The target is the protein component of ribonuclease P, the enzyme that trims the 5′ ends of precursor tRNAs. Its site combines loops with neighbouring strands and helices, and the binder is a nanobody.

Target sequence: MMTLYSFSTEVRLRCAADYQGVFDGALFKVHQPHFLFLAKPSEQLQSRLGVIVAKKKVRRAHERNRIKRLARESFRLHQQQLGLLDIVVMPKIGIEAVSNADLHQQLEFAWQKLQRQAKKYQKVAVSPSLH

Starting nanobody: QWQLVESGGGLVQAGGSLRLSCTASGFTGGPYTAGWYRQTAGNEREWVAFISSSGIIFYADSVKGRFTISRDNAKNTVYLQMNSLKPEDTAVYYCATRPSGGRGSISWGQGTPVTVSS

Folding the sequences together gives this model.
Amino acid sequence: MMTLYSFSTEVRLRCAADYQGVFDGALFKVHQPHFLFLAKPSEQLQSRLGVIVAKKKVRRAHERNRIKRLARESFRLHQQQLGLLDIVVMPKIGIEAVSNADLHQQLEFAWQKLQRQAKKYQKVAVSPSLH
Amino acid sequence: QWQLVESGGGLVQAGGSLRLSCTASGFTGGPYTAGWYRQTAGNEREWVAFISSSGIIFYADSVKGRFTISRDNAKNTVYLQMNSLKPEDTAVYYCATRPSGGRGSISWGQGTPVTVSS
Repeated sequence: MMTLYSFSTEVRLRCAADYQGVFDGALFKVHQPHFLFLAKPSEQLQSRLGVIVAKKKVRRAHERNRIKRLARESFRLHQQQLGLLDIVVMPKIGIEAVSNADLHQQLEFAWQKLQRQAKKYQKVAVSPSLH
Repeated sequence: QWQLVESGGGLVQAGGSLRLSCTASGFTGGPYTAGWYRQTAGNEREWVAFISSSGIIFYADSVKGRFTISRDNAKNTVYLQMNSLKPEDTAVYYCATRPSGGRGSISWGQGTPVTVSS
């Protein structure tokens, strides 16, 4: 049996330095009604996710866990499309009142926007001599 | 597992150019992510450039505008064109690949040394 569905440590931002690297080096920023996304190129051969859910934004522990699970599951489903980004996701005030379906849609729109920003940021090389 | 062979390293004066190649043998298809790392003695490997399976490219700030990554899928070869080389670029350069899907192990080459003299 394979571990196909685990949100493994390889795809997590794991320490304060990882998060600080995104805050300091973010090239991409996406707003949604109840989420903020910051992203920079990953230093790994895969995209990674960190989720920051501050108590002042989300007071109830089970709601913080709900938001983390939604963000992590949505990331896992879209990881191959994201183009090697380290991403920090932060909820906005009011998110506790928002349904799972609406949050899922906001997350899906955000991944698409991040991918479009990453594609625009760079020239797609079809020859070694371009640049 | 893939066998990665780097070539193209050597000694060059500051301001010069080199082109590194990384050829995968034993690979039988499927999309993959590829990149270049470099390492100096006593330090951790640092990221230089990536090309995703869909062709999205990123560079480390220290090489942006000077280095170009590219890929020839027909030859299973990834290139790093290094222009305007600086002594700080002196390192052993490693090619790395990962099959798309995130479940394959990272494959590493054995490295090709680059020395940039001042």

The site includes the target's Phe28, Pro41 to Gln46, Gln79 to Leu85, and a helix bearing Ala118 and Tyr121. Numbering runs sequentially along each chain, with no antibody scheme. Edited residues are always the binder's, and the residues they touch are the target's. All structures and binding outcomes here are computed, not measured.

Step 1. Is binding impaired by isoleucine in place of Ser52, aspartate in place of Gly55 and threonine in place of Arg98? Ser52 rests against the target's Leu84, Gly55 grazes Gln122, and Arg98 contacts Leu45 and hydrogen-bonds to Gln46.

Result: Yes, predicted binding is impaired, and the starting design stays. No reliable pose emerges, so contacts cannot show which edit is responsible.

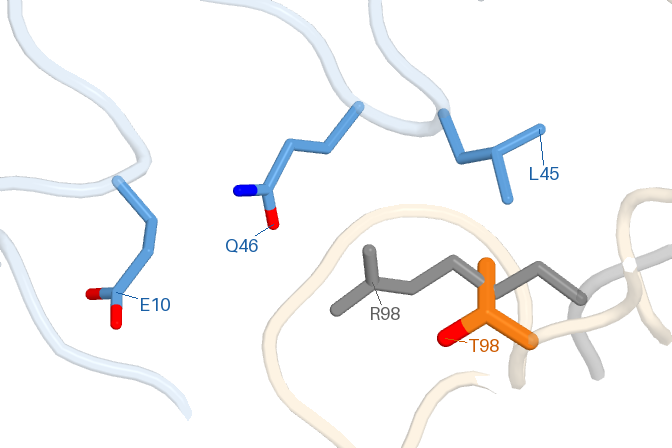
Threonine in place of Arg98, with the old side chain gray, the new one orange, and the target's Glu10, Leu45 and Gln46 blue. Here and below, any dashes link polar atoms that lie close in one sampled model; only those that persist from model to model count as bonds in the text.

Step 2. Where does a variant with asparagine in place of Thr33, alanine in place of Ser52 and tyrosine in place of Gly102 land relative to the starting design? Thr33 lies against Leu45 and Leu84, Ser52 meets Leu84, and Gly102 has no steady partner.

Result: Above it in predicted binding, and all three edits carry forward. The pose shifts. Asn33 keeps both leucine contacts and hydrogen-bonds to the Leu45 backbone, Ala52 meets Gly83 and Leu84, and Tyr102 reaches Leu4. The binder's Arg98 gains a hydrogen bond to the Gln44 backbone. These bonds may anchor the target loop, though no edit is tested alone.

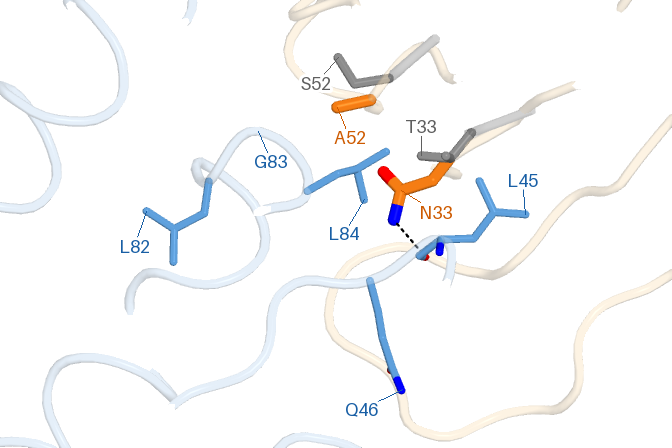
Asparagine in place of Thr33 and alanine in place of Ser52, near the target's Leu45, Gly83 and Leu84.

Step 3. Would tyrosine in place of Ser54, asparagine in place of Arg98 and histidine in place of Ser100 be a step backward? Ser54 skims Gln80, Gln81 and Gly83, and Ser100 contacts Gln80. Arg98 lies along Gln44 to Gln46 and forms a salt bridge with Glu10.

Result: Yes, predicted binding worsens sharply, and the edits are dropped. The pose is uncertain, but short, neutral asparagine is unlikely to replace arginine's reach and charge.

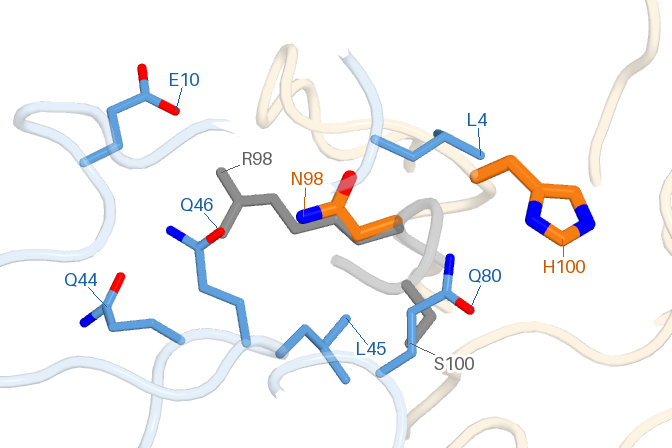
Asparagine in place of Arg98 and histidine in place of Ser100, laid onto the earlier pose near the target's Glu10, Gln44 and Gln80.

Step 4. Is binding impaired by valine in place of Phe58, histidine in place of Ser100 and tyrosine in place of Gly101? Phe58 nestles among the target's Phe28, Pro41, Leu85 and Tyr121. Ser100 meets Gln80, and Gly101 brushes Gln79 and Gln80.

Result: Yes, modelled binding is impaired, so nothing is kept. The variant cannot be placed reliably. Valine may be too small for the ring's hydrophobic patch, although the bulkier CDR3 residues could also interfere.

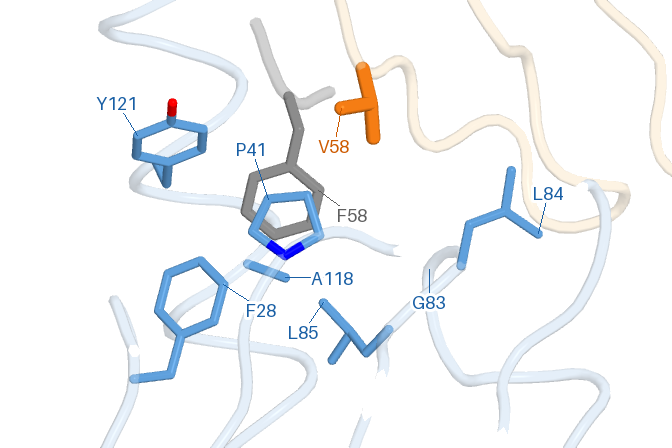
Valine in place of Phe58, with the target's Phe28, Pro41, Leu85 and Tyr121.

Step 5. Where does a variant with leucine in place of Phe50 and threonine in place of Gly101 land relative to the best design so far? Phe50 presses against Ser42, Glu43, Leu45 and Leu84, while Gly101 grazes Gln79 and Gln80.

Result: Far above it in the prediction, and both edits are kept. Leu50 touches the target only lightly, and Thr101 has no steady contact. The binder's Phe58 gains Leu84 and its Lys64 gains Ala125, while its Arg98 loses the salt bridge. A smaller residue at 50 may let neighbours settle, but the contacts do not fully explain so large a gain.

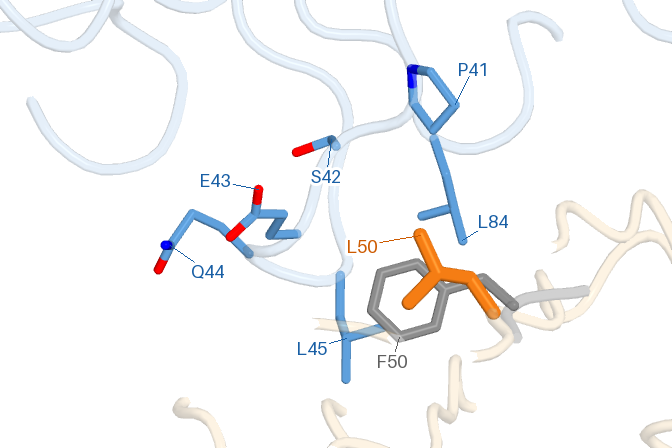
Leucine in place of Phe50, beside the target's Pro41 to Leu45 and Leu84.

Step 6. Would leucine in place of Phe58 and tyrosine in place of Arg103 set this binder back? Phe58 now contacts Phe28, Pro41, Leu84, Leu85 and Tyr121, while Arg103 just reaches Thr3 and Glu10.

Result: Yes, computed binding worsens greatly, and neither edit stays. Leu58 holds only Pro41 and Tyr121, and Tyr103 brushes Tyr5. Leucine is hydrophobic, but probably cannot cover the patch as a broad, flat ring does.

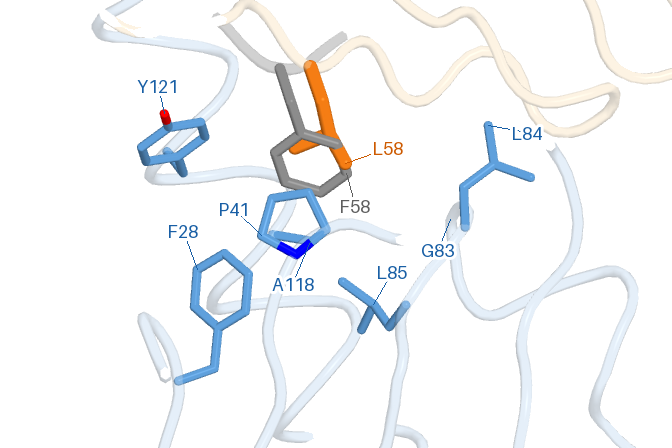
Leucine in place of Phe58, with the target's Phe28, Pro41, Leu84, Leu85 and Tyr121.

Step 7. Is binding impaired by methionine in place of both Ile56 and Phe58? Ile56 leans on the target's Lys119, and Phe58 fills the hydrophobic patch.

Result: Yes, severely in the prediction, and both are discarded. Met56 meets Gly83 and Gln122, while Met58 retains only Pro41 and Tyr121. The binder's Tyr37 also loses its hydrogen bond to the Glu43 backbone. A flexible chain seems a poor substitute for the ring, though either edit could contribute.

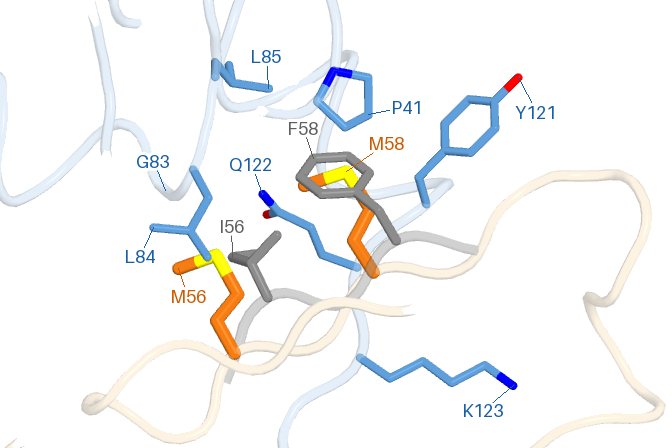
Methionine in place of Phe58 and Ile56, near the target's Pro41, Gly83, Tyr121 and Gln122.

Step 8. Where do leucine in place of Phe58, serine in place of Arg103 and arginine in place of Ile106 leave the binder? Phe58 covers its patch, Arg103 skims Thr3 and Glu10, and Ile106 rests on Leu45.

Result: Far below the best design so far in predicted binding. Leu58 keeps only Pro41, Ser103 has no steady partner, and Arg106 still meets Leu45. Lost packing at 58 is again a likely cause.

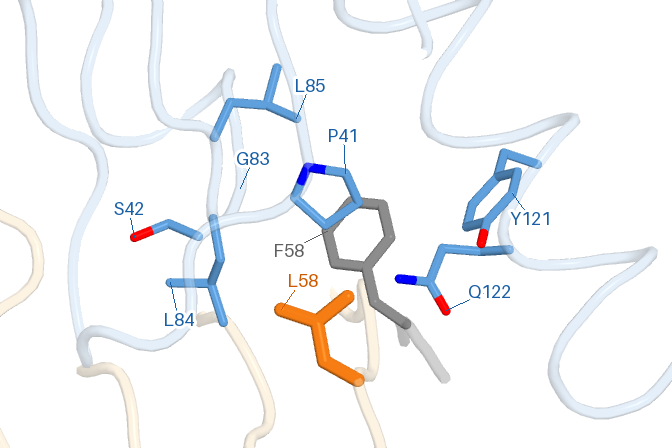
Leucine in place of Phe58, beside the target's Pro41, Leu84, Leu85 and Tyr121.

Step 9. Would arginine in place of Ile56 and leucine in place of Ile57 be a step backward? These isoleucines lie against the target helix, at Lys119 and Gln122 respectively.

Result: Yes, expected binding worsens markedly, and the edits are dropped. There is no dependable pose, so repulsion between Arg56 and the target's positively charged Lys119 is only a possibility.

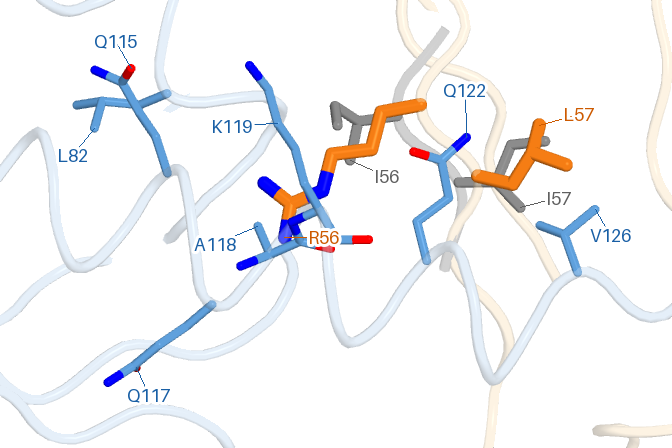
Arginine in place of Ile56 and leucine in place of Ile57, overlaid on the earlier pose near the target's Ala118, Lys119 and Gln122.

Step 10. Is binding impaired by aspartate in place of Gly35 and alanine in place of Ser100? Gly35 lightly touches Leu45, and Ser100 grazes Gln80.

Result: Yes, predicted binding is heavily impaired, and the variant is set aside without a clear pose. Position 35 may lack room for a side chain, and burying a charge beside the target's leucine would be costly.

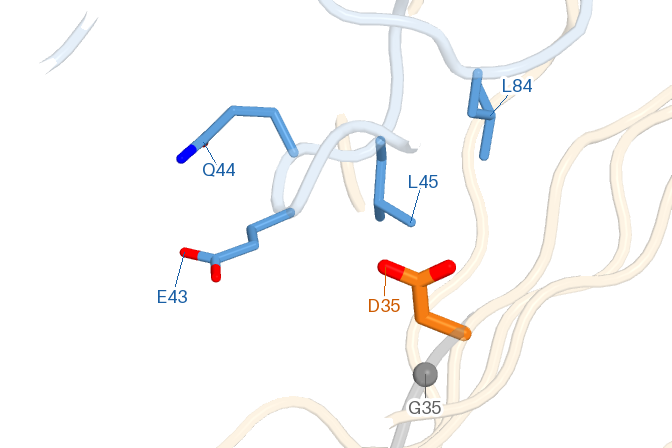
Aspartate in place of Gly35, with the target's Glu43, Gln44, Leu45 and Leu84.

Step 11. Where does a variant with tryptophan in place of Gly35, aspartate in place of Ile51 and histidine in place of Arg98 land? Gly35 brushes Leu45 and Ile51 brushes Leu84. Arg98 hydrogen-bonds to the Gln44 backbone and lies along Leu45 and Gln46.

Result: Far below the best design so far, as modelled, with no trustworthy pose. Crowding at 35, a charge at hydrophobic position 51 and the loss of arginine's reach are all plausible causes.

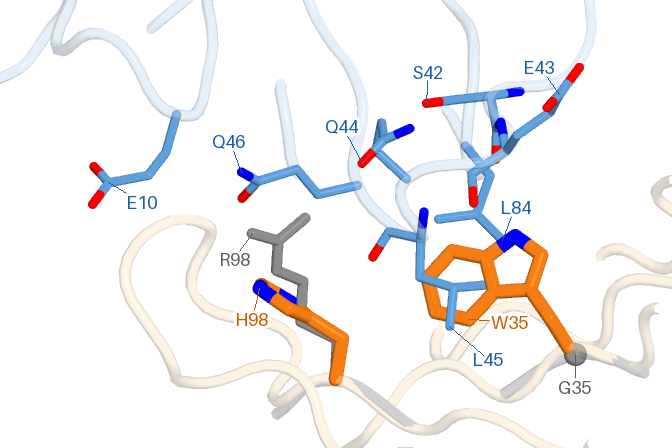
Histidine in place of Arg98 and tryptophan in place of Gly35, laid onto the earlier pose near the target's Gln44, Leu45 and Gln46.

Step 12. Would leucine in place of Asn33 and histidine in place of Tyr59 be a setback? Asn33 contacts Leu45 and Leu84 and hydrogen-bonds to the Leu45 backbone, while Tyr59 rests on Val126.

Result: Yes, a large one for predicted binding, and neither edit is kept. Leu33 meets both leucines, but its side chain cannot hydrogen-bond. His59 has no steady contact, and the binder's Phe58 loses Leu85. New hydrogen bonds from its Arg98 apparently do not compensate. The Asn33 bond may matter, though the edits are not separated.

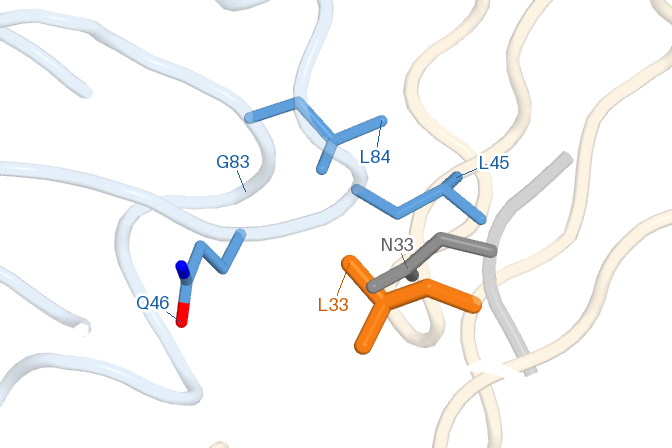
Leucine in place of Asn33, beside the target's Leu45, Gln46, Gly83 and Leu84.

Step 13. Is binding impaired by asparagine in place of Ser54, alanine in place of Ser100 and glycine in place of Tyr102? Ser54 skims Gly83 and Ser100 skims Gln80, while Tyr102 contacts Leu4 and hydrogen-bonds to Ser8.

Result: Not at all; predicted binding is enhanced, and all three edits carry forward. Asn54 hydrogen-bonds to the Gln81 backbone, while Ala100 and Gly102 make only glancing contacts. The new bond may outweigh the lost tyrosine contacts. Alanine being tolerated here also points to Asp35 as the likelier problem in step 10.

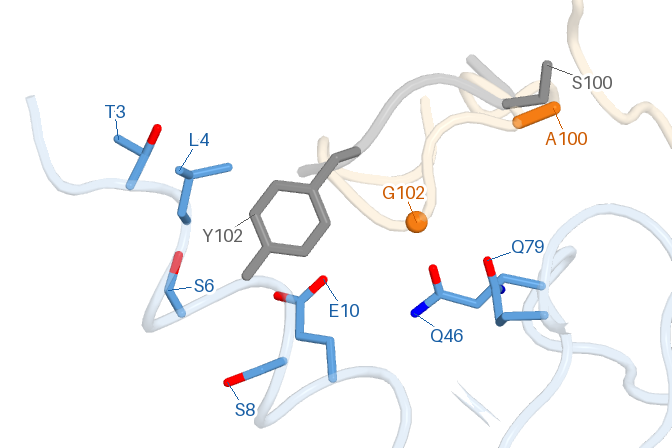
Glycine in place of Tyr102 and alanine in place of Ser100, with the target's Leu4, Ser8, Gln46 and Gln79.

Step 14. Where do leucine in place of Phe58 and lysine in place of Arg98 put the binder? The patch under Phe58 now includes Ala118. Arg98 again pairs with Glu10, alongside its Gln44 backbone bond and contacts with Leu45 and Gln46.

Result: Far below the best design so far in computed binding. Leu58 reaches only Pro41 and Leu84. Lys98 keeps Leu45 and Gln46 but makes neither polar interaction. Both edits look conservative, which suggests that shape matters here beyond hydrophobicity or charge.

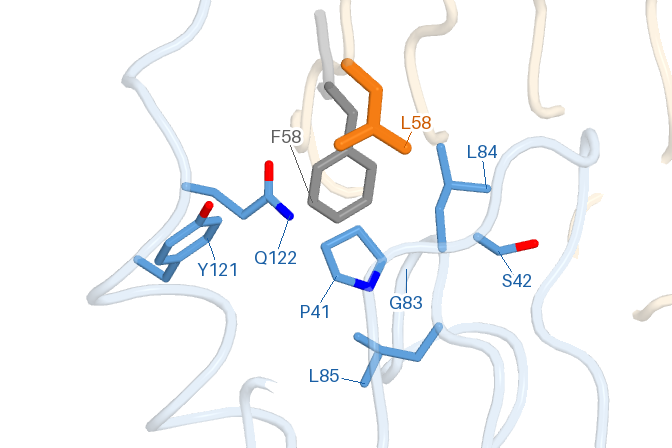
Leucine in place of Phe58, near the target's Pro41, Leu84, Leu85 and Tyr121.

Step 15. Would tyrosine in place of Gly35, aspartate in place of Leu50 and serine in place of Ile56 be a step backward? Gly35 grazes Leu45, and Leu50 skims Pro41 to Glu43, Leu45 and Leu84. Ile56 sits against Gly83, Ala118 and Lys119.

Result: Yes, modelled binding worsens steeply, and nothing is kept. No convincing pose is found. Tyr35 may crowd the interface, and Asp50 would bring a negative charge near the target's leucines and Glu43.

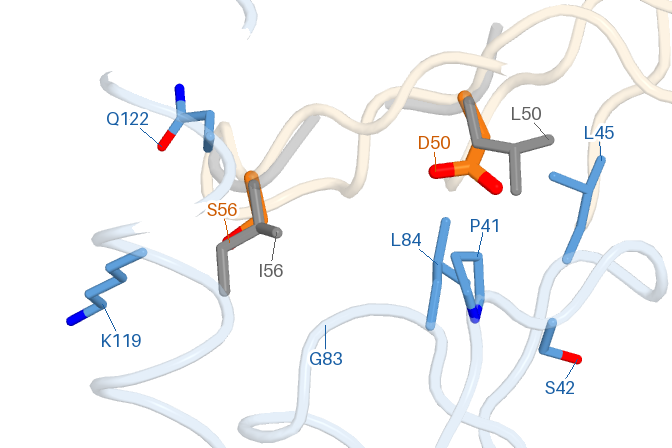
Aspartate in place of Leu50 and serine in place of Ile56, overlaid on the earlier pose near the target's Leu45, Leu84 and Lys119.

Step 16. Is binding impaired by valine in place of Ile51, glutamine in place of Ile56 and asparagine in place of Ile57? Ile51 brushes Leu84, Ile56 contacts Gly83, Ala118 and Lys119, and Ile57 grazes Gln122.

Result: No, predicted binding is roughly preserved, though the edits are not adopted. Val51 still brushes Leu84. Gln56 loses Lys119 but hydrogen-bonds to the backbones of Leu82 and Leu84, and Asn57 bonds through its own backbone to Gln122. These bonds may only repay the cost of taking polar groups out of water.

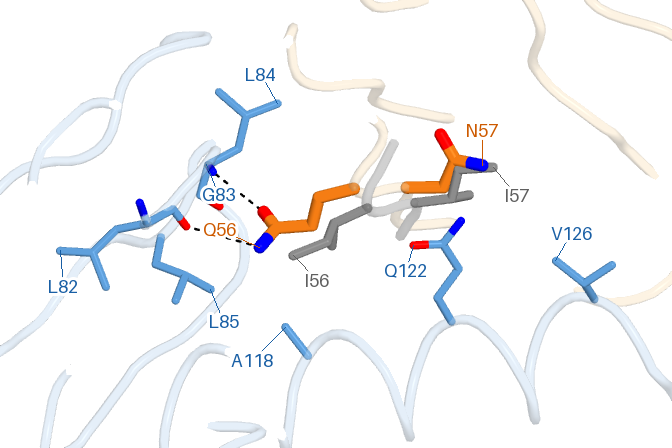
Glutamine in place of Ile56 and asparagine in place of Ile57, with the target's Leu82, Leu84, Ala118 and Gln122.

Step 17. Where does a variant with leucine in place of Ile51, isoleucine in place of Phe58 and leucine in place of Tyr59 land? Ile51 lightly touches Leu84, Phe58 spans the hydrophobic patch, and Tyr59 skims Tyr121.

Result: Below the best design so far in predicted binding. Ile58 holds only Pro41, and both new leucines make faint contacts. The binder's Asp61 and Lys64 pick up the target's Tyr121, but this seems insufficient to replace the ring.

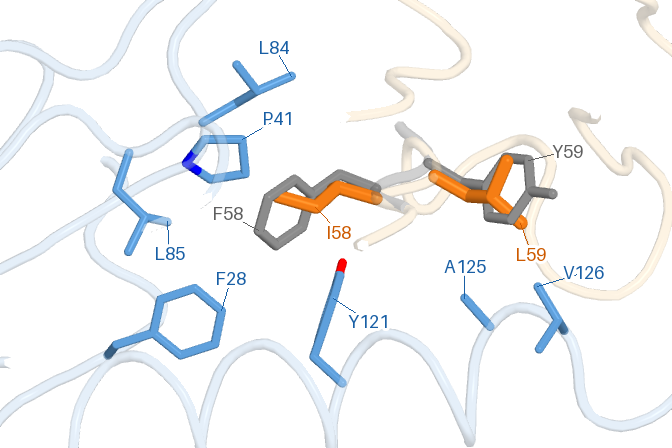
Isoleucine in place of Phe58 and leucine in place of Tyr59, beside the target's Phe28, Pro41, Tyr121 and Val126.

The best design overall comes from step 13. It differs from the start by Asn33, Leu50, Ala52, Asn54, Ala100 and Thr101, and is predicted to bind far better, with a confidently modelled interface.

Final nanobody: QWQLVESGGGLVQAGGSLRLSCTASGFTGGPYNAGWYRQTAGNEREWVALIASNGIIFYADSVKGRFTISRDNAKNTVYLQMNSLKPEDTAVYYCATRPATGRGSISWGQGTPVTVSS

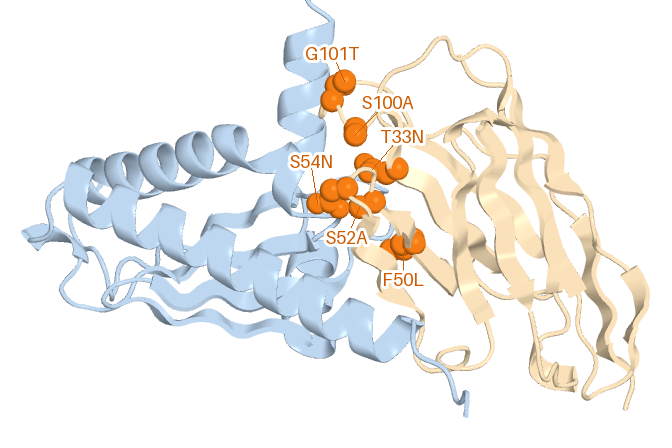
The whole final complex, with the target pale blue, the binder pale orange and side chains that differ from the start as orange spheres.

What does this target want from a binder? The predictions favor phenylalanine at binder position 58, covering the target's Phe28, Pro41, Leu84, Leu85, Ala118 and Tyr121. Around it, they favor polar side chains that reach the target's backbone: Asn33 to Leu45, Tyr37 to Glu43, Asn54 to Gln81, and Arg98 to Gln44, with that arginine also pairing with Glu10.

The favored binder also has leucine at 50, a small alanine at 52 against Gly83 and Leu84, and framework contacts from Trp47 to Pro41 and Glu43 and from Lys64 to Ala125. Position 56 accepts isoleucine or, alongside neighbouring edits, a hydrogen-bonding glutamine.

The predictions argue against nonaromatic replacements at 58, bulk or charge in place of Gly35, and giving up Asn33 or Arg98. More tentatively, they disfavor aspartate at 50 or 51 and arginine at 56. Because every step combines edits, each preference remains an inference.